# Side-chain replacements in a minibinder against a DUF4286 protein

The target was a DUF4286 domain-containing protein from unclassified Bacteroidota.

Target sequence: MGEGPPNENQRSKTETPERETPTPKPPRMVIYEVNLAVESDRVNEYSAWLEEHVREMLELDGFENAALYARSSPEDTPDEDADAPDRVPEGERHWTVHYHLDSREALDRYLDEDADAMRADADSGGSGGAFFDSATVTERRVLESRKVFSHQER

Starting minibinder: SSSSAADLSPEEQRRLREEFERTLVEYERLLAQNAPDRQRPLVQAVDQLRRELQAAREAGDLAAQIKLMQQMIKMMKPLIRMLRKKQAAAEAAQ

Folding the sequences together gives this model.
Amino acid sequence: MGEGPPNENQRSKTETPERETPTPKPPRMVIYEVNLAVESDRVNEYSAWLEEHVREMLELDGFENAALYARSSPEDTPDEDADAPDRVPEGERHWTVHYHLDSREALDRYLDEDADAMRADADSGGSGGAFFDSATVTERRVLESRKVFSHQER
Amino acid sequence: SSSSAADLSPEEQRRLREEFERTLVEYERLLAQNAPDRQRPLVQAVDQLRRELQAAREAGDLAAQIKLMQQMIKMMKPLIRMLRKKQAAAEAAQ
């Protein structure tokens, strides 16, 4: 036989948001994306330098693979059969390098310890293969896998 | 720790010079054993910094010397790691 007294004064303590929940994270592959604009009349020399540079990047710990892509607009691709490059490149070409790394931690280590050296190599100019005047890094992005969807062509 | 090159304590300057000399000796040793790698872009960038360091020494510019030694150590370290891995792989193949 007890009646619950009205407890208007029993406010819960003001909750402090507790945000530190230690959650073990599984290792996840990441892609370090470097987007480039290269002057069209310097492309052969820059390509030779870039291939060597990519090979040097792949010698760093945590770098698994790399792929080089040419970027174009969907409007620039008239035909997929045999003569896709109907459009003559004018001014510049747009390339993308994807570096596949073992983990975000490997990327963070690269950015902290090695990136200054590798970027200074690209900026040194004047020696054989470095063409900072004829090529520009336009963007750097990190792509982290969220979900993989397979199957379903549409 | 001090980030300004001109404000390093004498002890910090001495430790920097010792690290630089040790790093440079190992770097040169590995390059001598892997002579074709002198064409690497990263090696050419280190060579550029060496010329700048020589010019800073001739000018008596201590702040530039300290900055350049720090930059060179940063650039030589990944090269040393790469060259050691290459040497170890070659020895394991024998």
């Amino acid at each position: 036989m007890g009646e619950g007294p009205p407890n208007e004064n029993q406010r819960s303590k003001t909750e402090t948001p507790e945000r530190e929940t230690p959650t073990p994270k599984p290792p996840r592959m990441v892609i370090y994306e470097v987007n480039l604009a290269v002057e069209s009349d310097r492309v052969n020399e820059y390509s030779a330098w870039l291939e060597e540079h990519v090979r040097e990047m792949l010698e760093l710990d945590g770098f698994e693979n790399a792929a080089l892509y040419a970027r174009s607009s969907p409007e620039d691709t008239p035909d997929e059969d045999a003569d896709a490059p109907d459009r003559v490149p004018e001014g510049e070409r747009h390339w993308t390098v994807h570096y596949h790394l073992d983990s975000r931690e490997a990327l963070d280590r690269y950015l902290d310890e090695d990136a200054d050296a590798m970027r200074a190599d690209a900026d040194s100019g004047g020696s054989g293969g470095a063409f900072f005047d004829s090529a520009t890094v336009t963007e750097r992005r990190v792509l982290e896998s969220r979900k993989v969807f397979s199957h379903q062509e549409r | 720790s001090s980030s300004s090159a001109a404000d390093l304590s004498p002890e910090e300057q001495r430790r920097l010079r010792e690290e630089f000399e040790r790093t440079l000796v190992e770097y040169e040793r590995l390059l001598a054993q892997n002579a074709p790698d002198r064409q690497r872009p990263l090696v050419q960038a280190v060579d550029q910094l060496r010329r700048e360091l020589q010019a800073a020494r001739e000018a008596g510019d201590l702040a530039a010397q300290i900055k350049l030694m720090q930059q060179m150590i940063k650039m030589m370290k990944p090269l040393i790691r790469m060259l050691r891995k290459k040497q170890a792989a070659a020895e394991a193949a024998q």

All structures and binding outcomes here were predicted by computer, and none was measured.

## Step 1: Gln44 to His, Gln71 to Met

Binder Gln44, in helix 3, became His, and Gln71, in helix 4, became Met. Their earlier contacts were unknown, since the starting design could not be placed reliably on the target. The variant was predicted to be the stronger binder and became the best design so far. His44 only grazed target Gly126 and Met71 had no steady partner, so their contacts did not explain the gain.

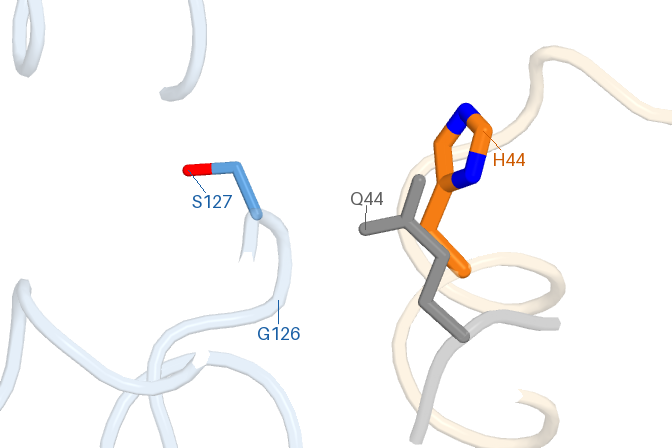
Gln44 to His near Gly126 and Ser127, with the old side chain gray, the new one orange and target residues blue. The close-ups each come from a single predicted structure, whose polar contacts are dashed; the text goes by what most predictions agree on, which may be fewer bonds.

## Step 2: Lys74 to Asn, Arg81 to Lys, Met82 to Tyr

In binder helix 4, Lys74 and Arg81 had formed salt bridges with target Asp116 and Asp114, respectively, while Met82 lay against target Leu60. In predicted binding, replacing all three was a large step backward. No reliable pose remained. Asn cannot form a salt bridge and Lys has less reach than Arg, but the blame could not be apportioned.

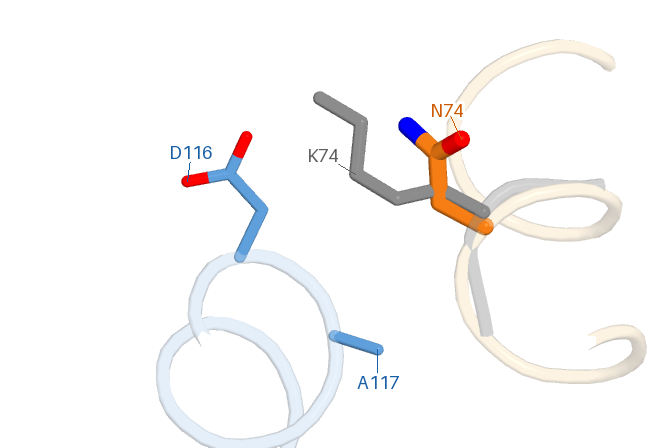
Lys74 to Asn near target Asp116 and Ala117, with the variant laid onto the earlier pose.

## Step 3: Pro41 to Ser, Leu42 to Thr, Lys85 to Asn

Binder Pro41, in helix 3, had rested on target Trp49 and Glu52. Its neighbor Leu42 touched target Glu56, Met118 and Asp121, and made a backbone hydrogen bond to Glu56. Binder Lys85, in helix 4, paired with target Asp61 and hydrogen-bonded to the backbone of Glu59.

After these replacements, the modelled complex formed about as readily, and the variant was not kept. The binder sat differently: Ser41 hydrogen-bonded to target Glu51 and Thr42 to the backbone of target Ala48, while Asn85 had no steady partner. The tie therefore did not show that the old contacts were dispensable.

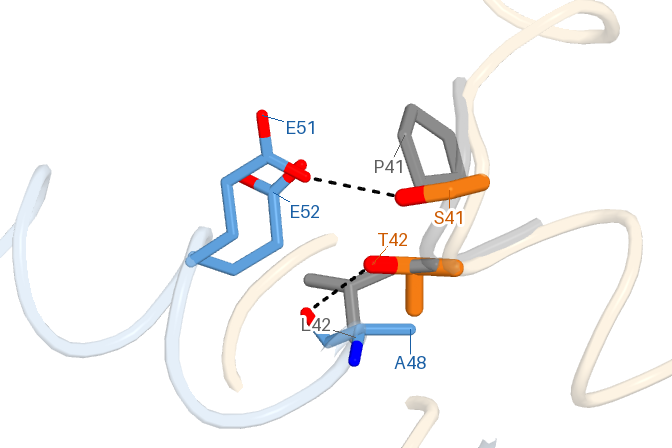
Leu42 to Thr and Pro41 to Ser near target Ala48, Glu51 and Glu52, with the old binder laid onto the new pose.

## Step 4: Arg40 to His, Pro78 to Asn, Met82 to Phe

Binder Arg40, in a loop, had formed salt bridges with target Glu56 and Glu59. In helix 4, Pro78 touched target Ala117 and Met82 touched target Leu60. This variant was predicted to be the weaker binder, and its placement was uncertain. Losing Arg40's charge was one plausible cause, though no replacement was isolated.

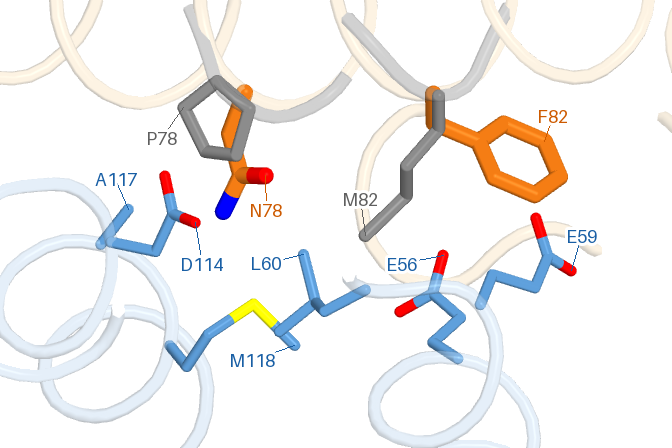
Pro78 to Asn and Met82 to Phe near target Leu60, Ala117 and Met118, laid onto the earlier pose.

## Step 5: Pro41 to Lys

Binder Pro41, which lay against target Trp49 and Glu52, was replaced alone. Lys was a large setback for predicted binding and left no dependable pose. Nearby acidic residues were apparently not enough to make a positive charge useful. Proline's compact ring may have fitted better, or steadied the start of helix 3.

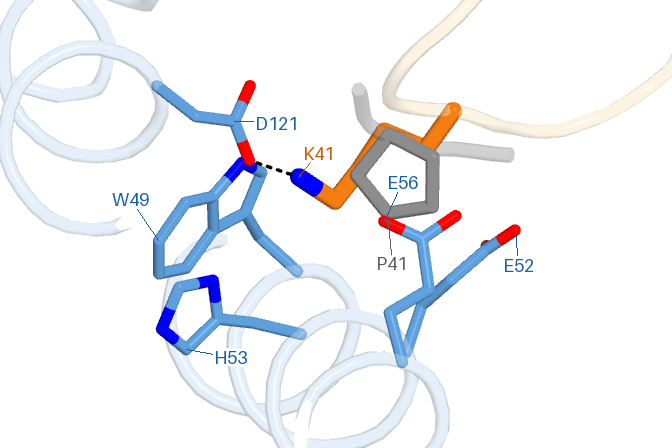
Pro41 to Lys near target Trp49, Glu52 and Glu56.

## Step 6: Pro78 to Asp

Binder Pro78, resting on target Ala117, became Asp. The complex was predicted to form less readily, with no settled pose. A carboxylate probably suited neither the nonpolar Ala117 and Met118 nor the like charge of target Asp114.

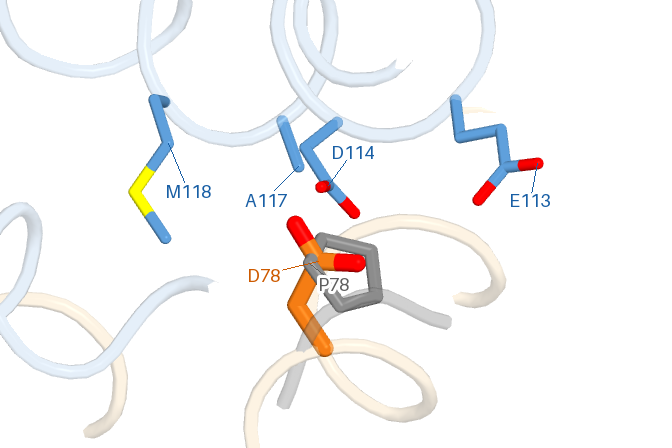
Pro78 to Asp near target Asp114, Ala117 and Met118.

## Step 7: Arg40 to Tyr

Binder Arg40, the partner of target Glu56 and Glu59, was now the only residue changed. The Tyr variant was the weaker binder in the model and could not be placed reliably. Tyrosine can donate a hydrogen bond but lacks a positive charge, which suggested that these glutamates needed an ionic partner.

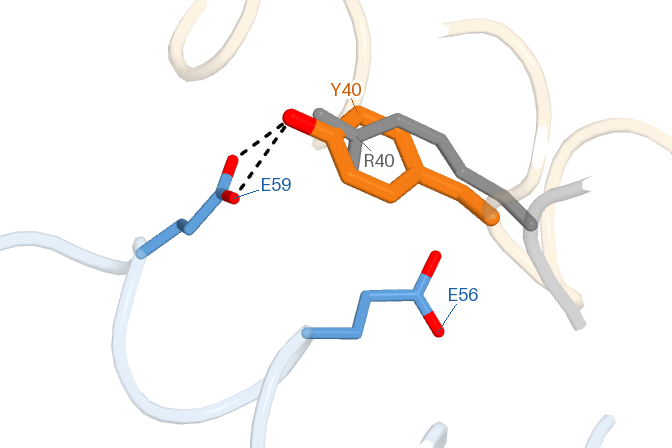
Arg40 to Tyr near target Glu56 and Glu59.

## Step 8: Pro41 to Leu, His44 to Glu, Leu79 to Met

Binder Pro41 had contacted target Trp49 and Glu52, while binder His44 and Leu79 only brushed target Gly126 and Glu56, respectively. Together, the replacements were a large step backward in computed binding, and the pose became uncertain. Losing Pro41 again was a likely contributor, and Glu44 may have been repelled by this acidic surface.

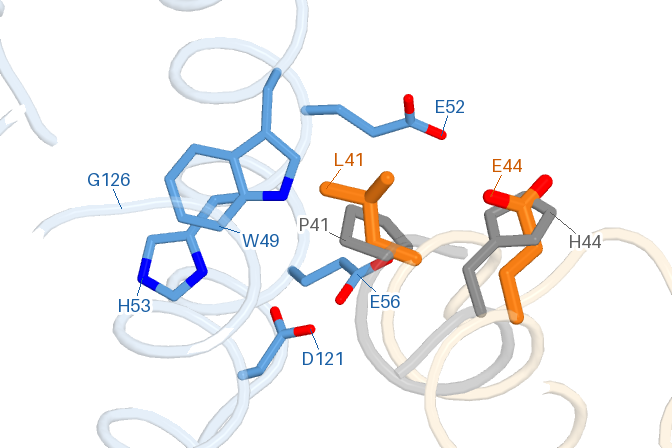
Pro41 to Leu and His44 to Glu near target Trp49, Glu52 and Gly126.

## Step 9: Pro41 to Val, Leu42 to Ile

Binder Pro41 had sat on target Trp49 and Glu52, and Leu42 on target Glu56, Met118 and Asp121. With Val and Ile, the modelled complex formed less readily and had no dependable pose. Both are nonpolar but branch close to the backbone, so shape may have mattered as well as hydrophobicity.

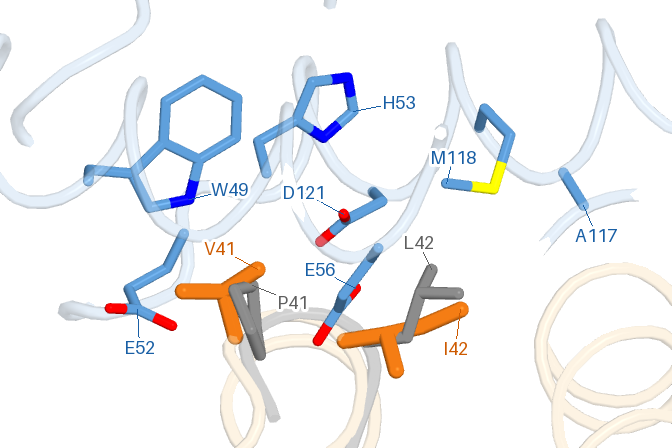
Pro41 to Val and Leu42 to Ile near target Trp49, Glu52, Met118 and Asp121.

## Step 10: Pro78 to Ile

Binder Pro78, still against target Ala117, became Ile. This variant was predicted to bind far more strongly and became the best design so far. Ile78 packed against target Asp114 and Met118, and binder Met71 now reached target Asp116, Ala117 and Ala120.

Removing a proline probably made helix 4 more regular. Since Asp had also removed it without benefit, isoleucine's nonpolar fit likely mattered too.

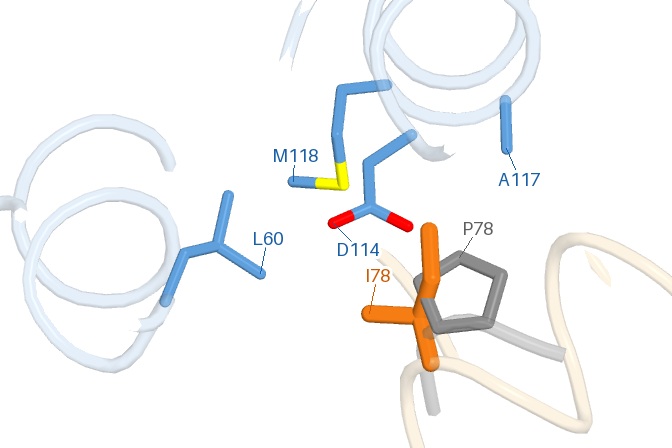
Pro78 to Ile near target Leu60, Asp114, Ala117 and Met118.

## Step 11: Arg40 to Trp, Leu42 to Ile

Binder Arg40 had bridged target Glu56 and Glu59, while Leu42 lay against target Met118 and Asp121. The pair of replacements was a large setback for predicted binding. Trp40 merely grazed Glu56. Ile42 touched Glu56 and kept the backbone hydrogen bond to it, but lost Met118 and Asp121. Both the missing salt bridges and the missing packing could have contributed.

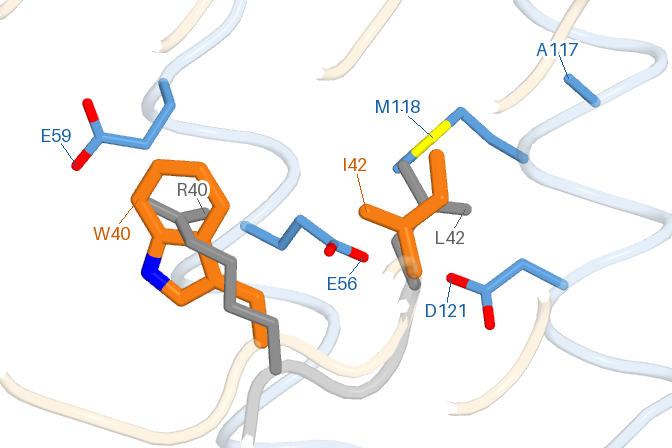
Leu42 to Ile and Arg40 to Trp near target Glu56, Glu59, Met118 and Asp121.

## Step 12: Ile78 to Phe

Binder Ile78 had nestled against target Asp114 and Met118. With Phe there, the complex was predicted to form far less readily, and no reliable pose emerged. The rigid ring was probably too large for a space that suited a medium-sized aliphatic side chain.

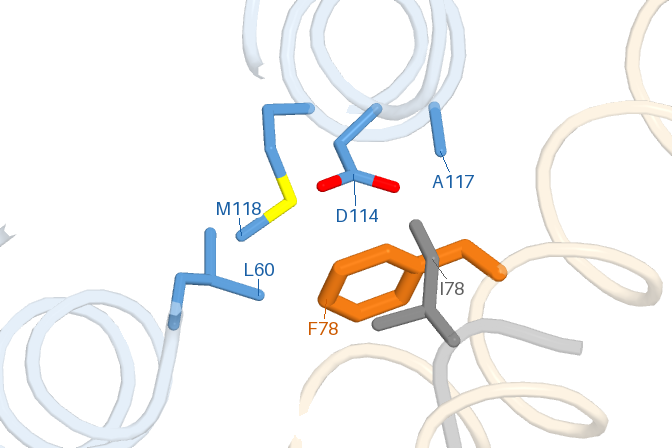
Ile78 to Phe near target Leu60, Asp114, Ala117 and Met118.

## Step 13: Gln48 to Arg, Glu58 to Arg

In binder helix 3, Gln48 had lightly touched target Ser124, and Glu58 had no steady target contact. The double Arg variant was neither stronger nor weaker in the prediction and was set aside. Arg48 lay against Ser124, while Arg58 found no partner. Neither formed a salt bridge, which may explain why the added positive charge brought no gain.

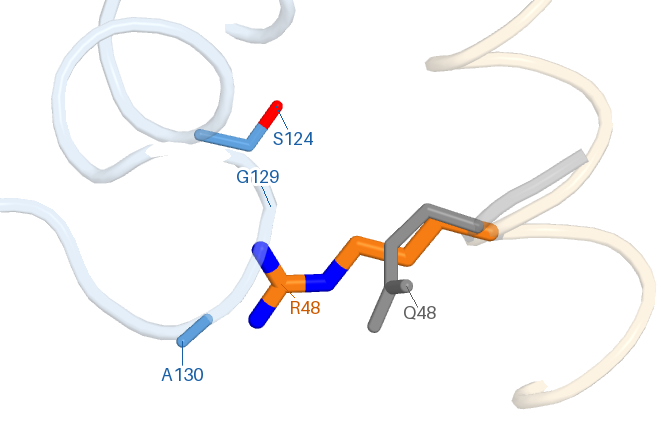
Gln48 to Arg near target Ser124, Gly129 and Ala130.

## Step 14: Arg40 to Glu, Pro41 to Leu, Met71 to Phe

Binder Arg40 had paired with target Glu56 and Glu59, Pro41 touched target Glu52, and Met71 covered target Asp116, Ala117 and Ala120. These replacements were a large step backward in modelled binding, leaving the placement uncertain. Glu40 would have faced like charges, although the loss of Pro41 or the bulk of Phe71 could also have hurt.

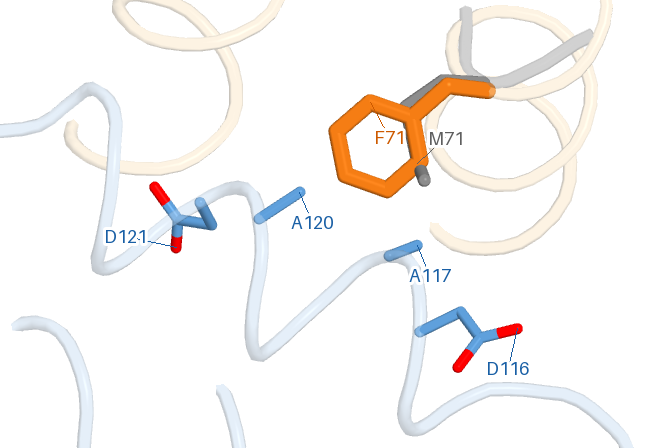
Met71 to Phe near target Asp116, Ala117 and Ala120, with the variant laid onto the earlier pose.

## Step 15: Gln48 to Arg, Leu79 to Val, Met82 to Phe

Binder Gln48 and Leu79 had only skimmed target Ser124 and Glu56, respectively, while Met82 lay across target Glu56, Glu59 and Leu60. After the replacements, the complex was predicted to form more readily, and this became the best design so far.

Arg48 formed a salt bridge with target Asp121, hydrogen-bonded to Ser124 and the Gly126 backbone, and touched Gly128. Phe82 kept methionine's partners, and Val79 had no steady contact. Arg48 had brought no gain in step 13, and Phe82 had been part of a loss in step 4, so the credit belonged to the combination. The helix 4 changes may have let Arg48 settle differently.

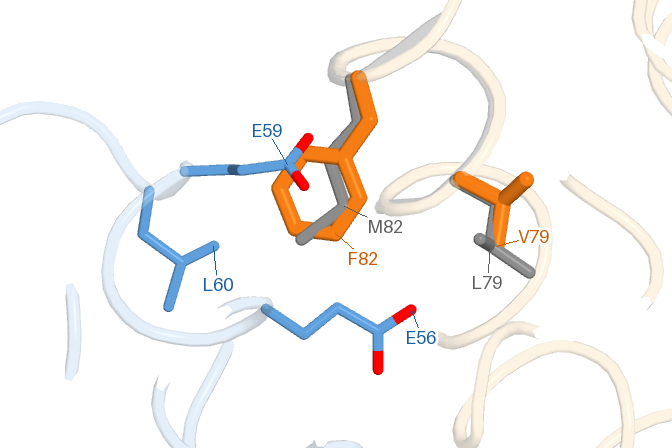
Met82 to Phe and Leu79 to Val near target Glu56, Glu59 and Leu60.

## Step 16: Leu42 to Asp

Binder Leu42 had packed against target Met118 and Asp121, with a backbone hydrogen bond to Glu56. The Asp variant was predicted to be a much weaker binder. It took a different pose, with Asp42 against target Ala48 and near the like charge of Glu52. A short acid was probably a poor substitute for leucine between Met118 and the target's carboxylates.

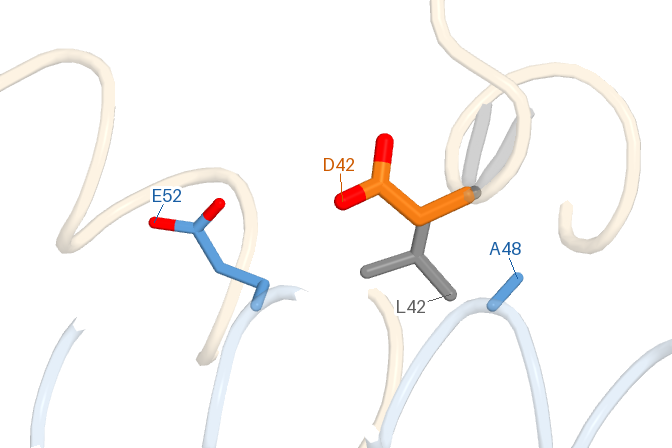
Leu42 to Asp near target Ala48 and Glu52, with the old binder laid onto the new pose.

## Step 17: Pro41 to Asn, Phe82 to Lys

Binder Pro41 had touched target Glu52, and Phe82 had covered target Glu56, Glu59 and Leu60. Replacing both was a large setback for computed binding, and no dependable pose remained. Lys82 may have covered Leu60 poorly despite the neighboring acids, but losing Pro41 could have been enough.

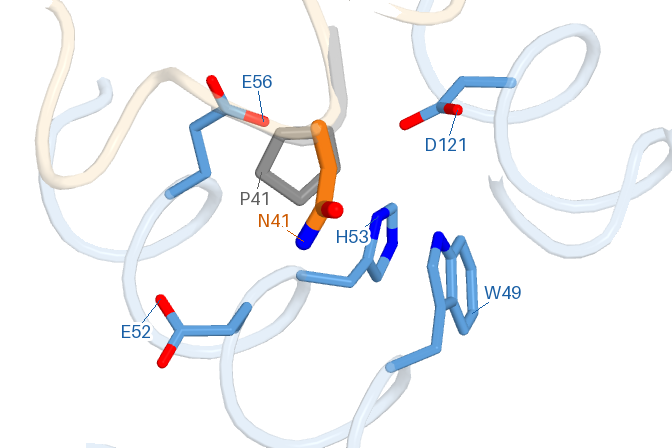
Pro41 to Asn near target Trp49, Glu52 and Glu56, with the variant laid onto the earlier pose.

## What this target wants from a binder

The best design overall came from step 15 and carried His44, Arg48, Met71, Ile78, Val79 and Phe82. It was predicted to bind far better than the start, with a confidently modelled interface.

Final minibinder: SSSSAADLSPEEQRRLREEFERTLVEYERLLAQNAPDRQRPLVHAVDRLRRELQAAREAGDLAAQIKLMQMMIKMMKIVIRFLRKKQAAAEAAQ

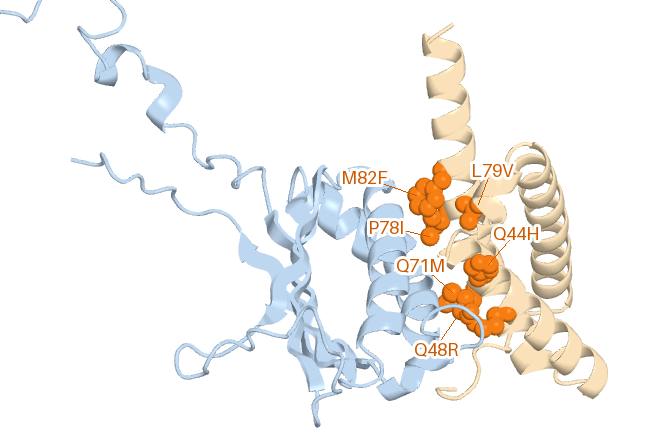
The final complex, with the target pale blue, the binder pale orange and side chains that differ from the start as orange spheres.

The predictions favored positive side chains placed to meet particular target acids. Binder Arg40 paired with Glu56 and Glu59, Arg48 with Asp121, Lys74 with Asp116, Arg81 with Asp114, and Lys85 with Asp61. Of these, only Arg40 was tested alone.

Among those charges, the predictions favored well-fitted nonpolar residues. Binder Leu42 and Ile78 met target Met118, Met71 and Met75 covered target Ala117 and Ala120, and Phe82 lay on target Leu60. Binder Pro41 and Ala45 made compact contacts with target Glu52 and Asp121, respectively. Ile78 gave the clearest gain from a single replacement.

The predictions argued against giving up Arg40 or Pro41, putting an acid at binder position 42 or 78, and leaving proline or placing a bulky ring at 78. Extra positive charge appeared useful only where it reached a partner without displacing good packing.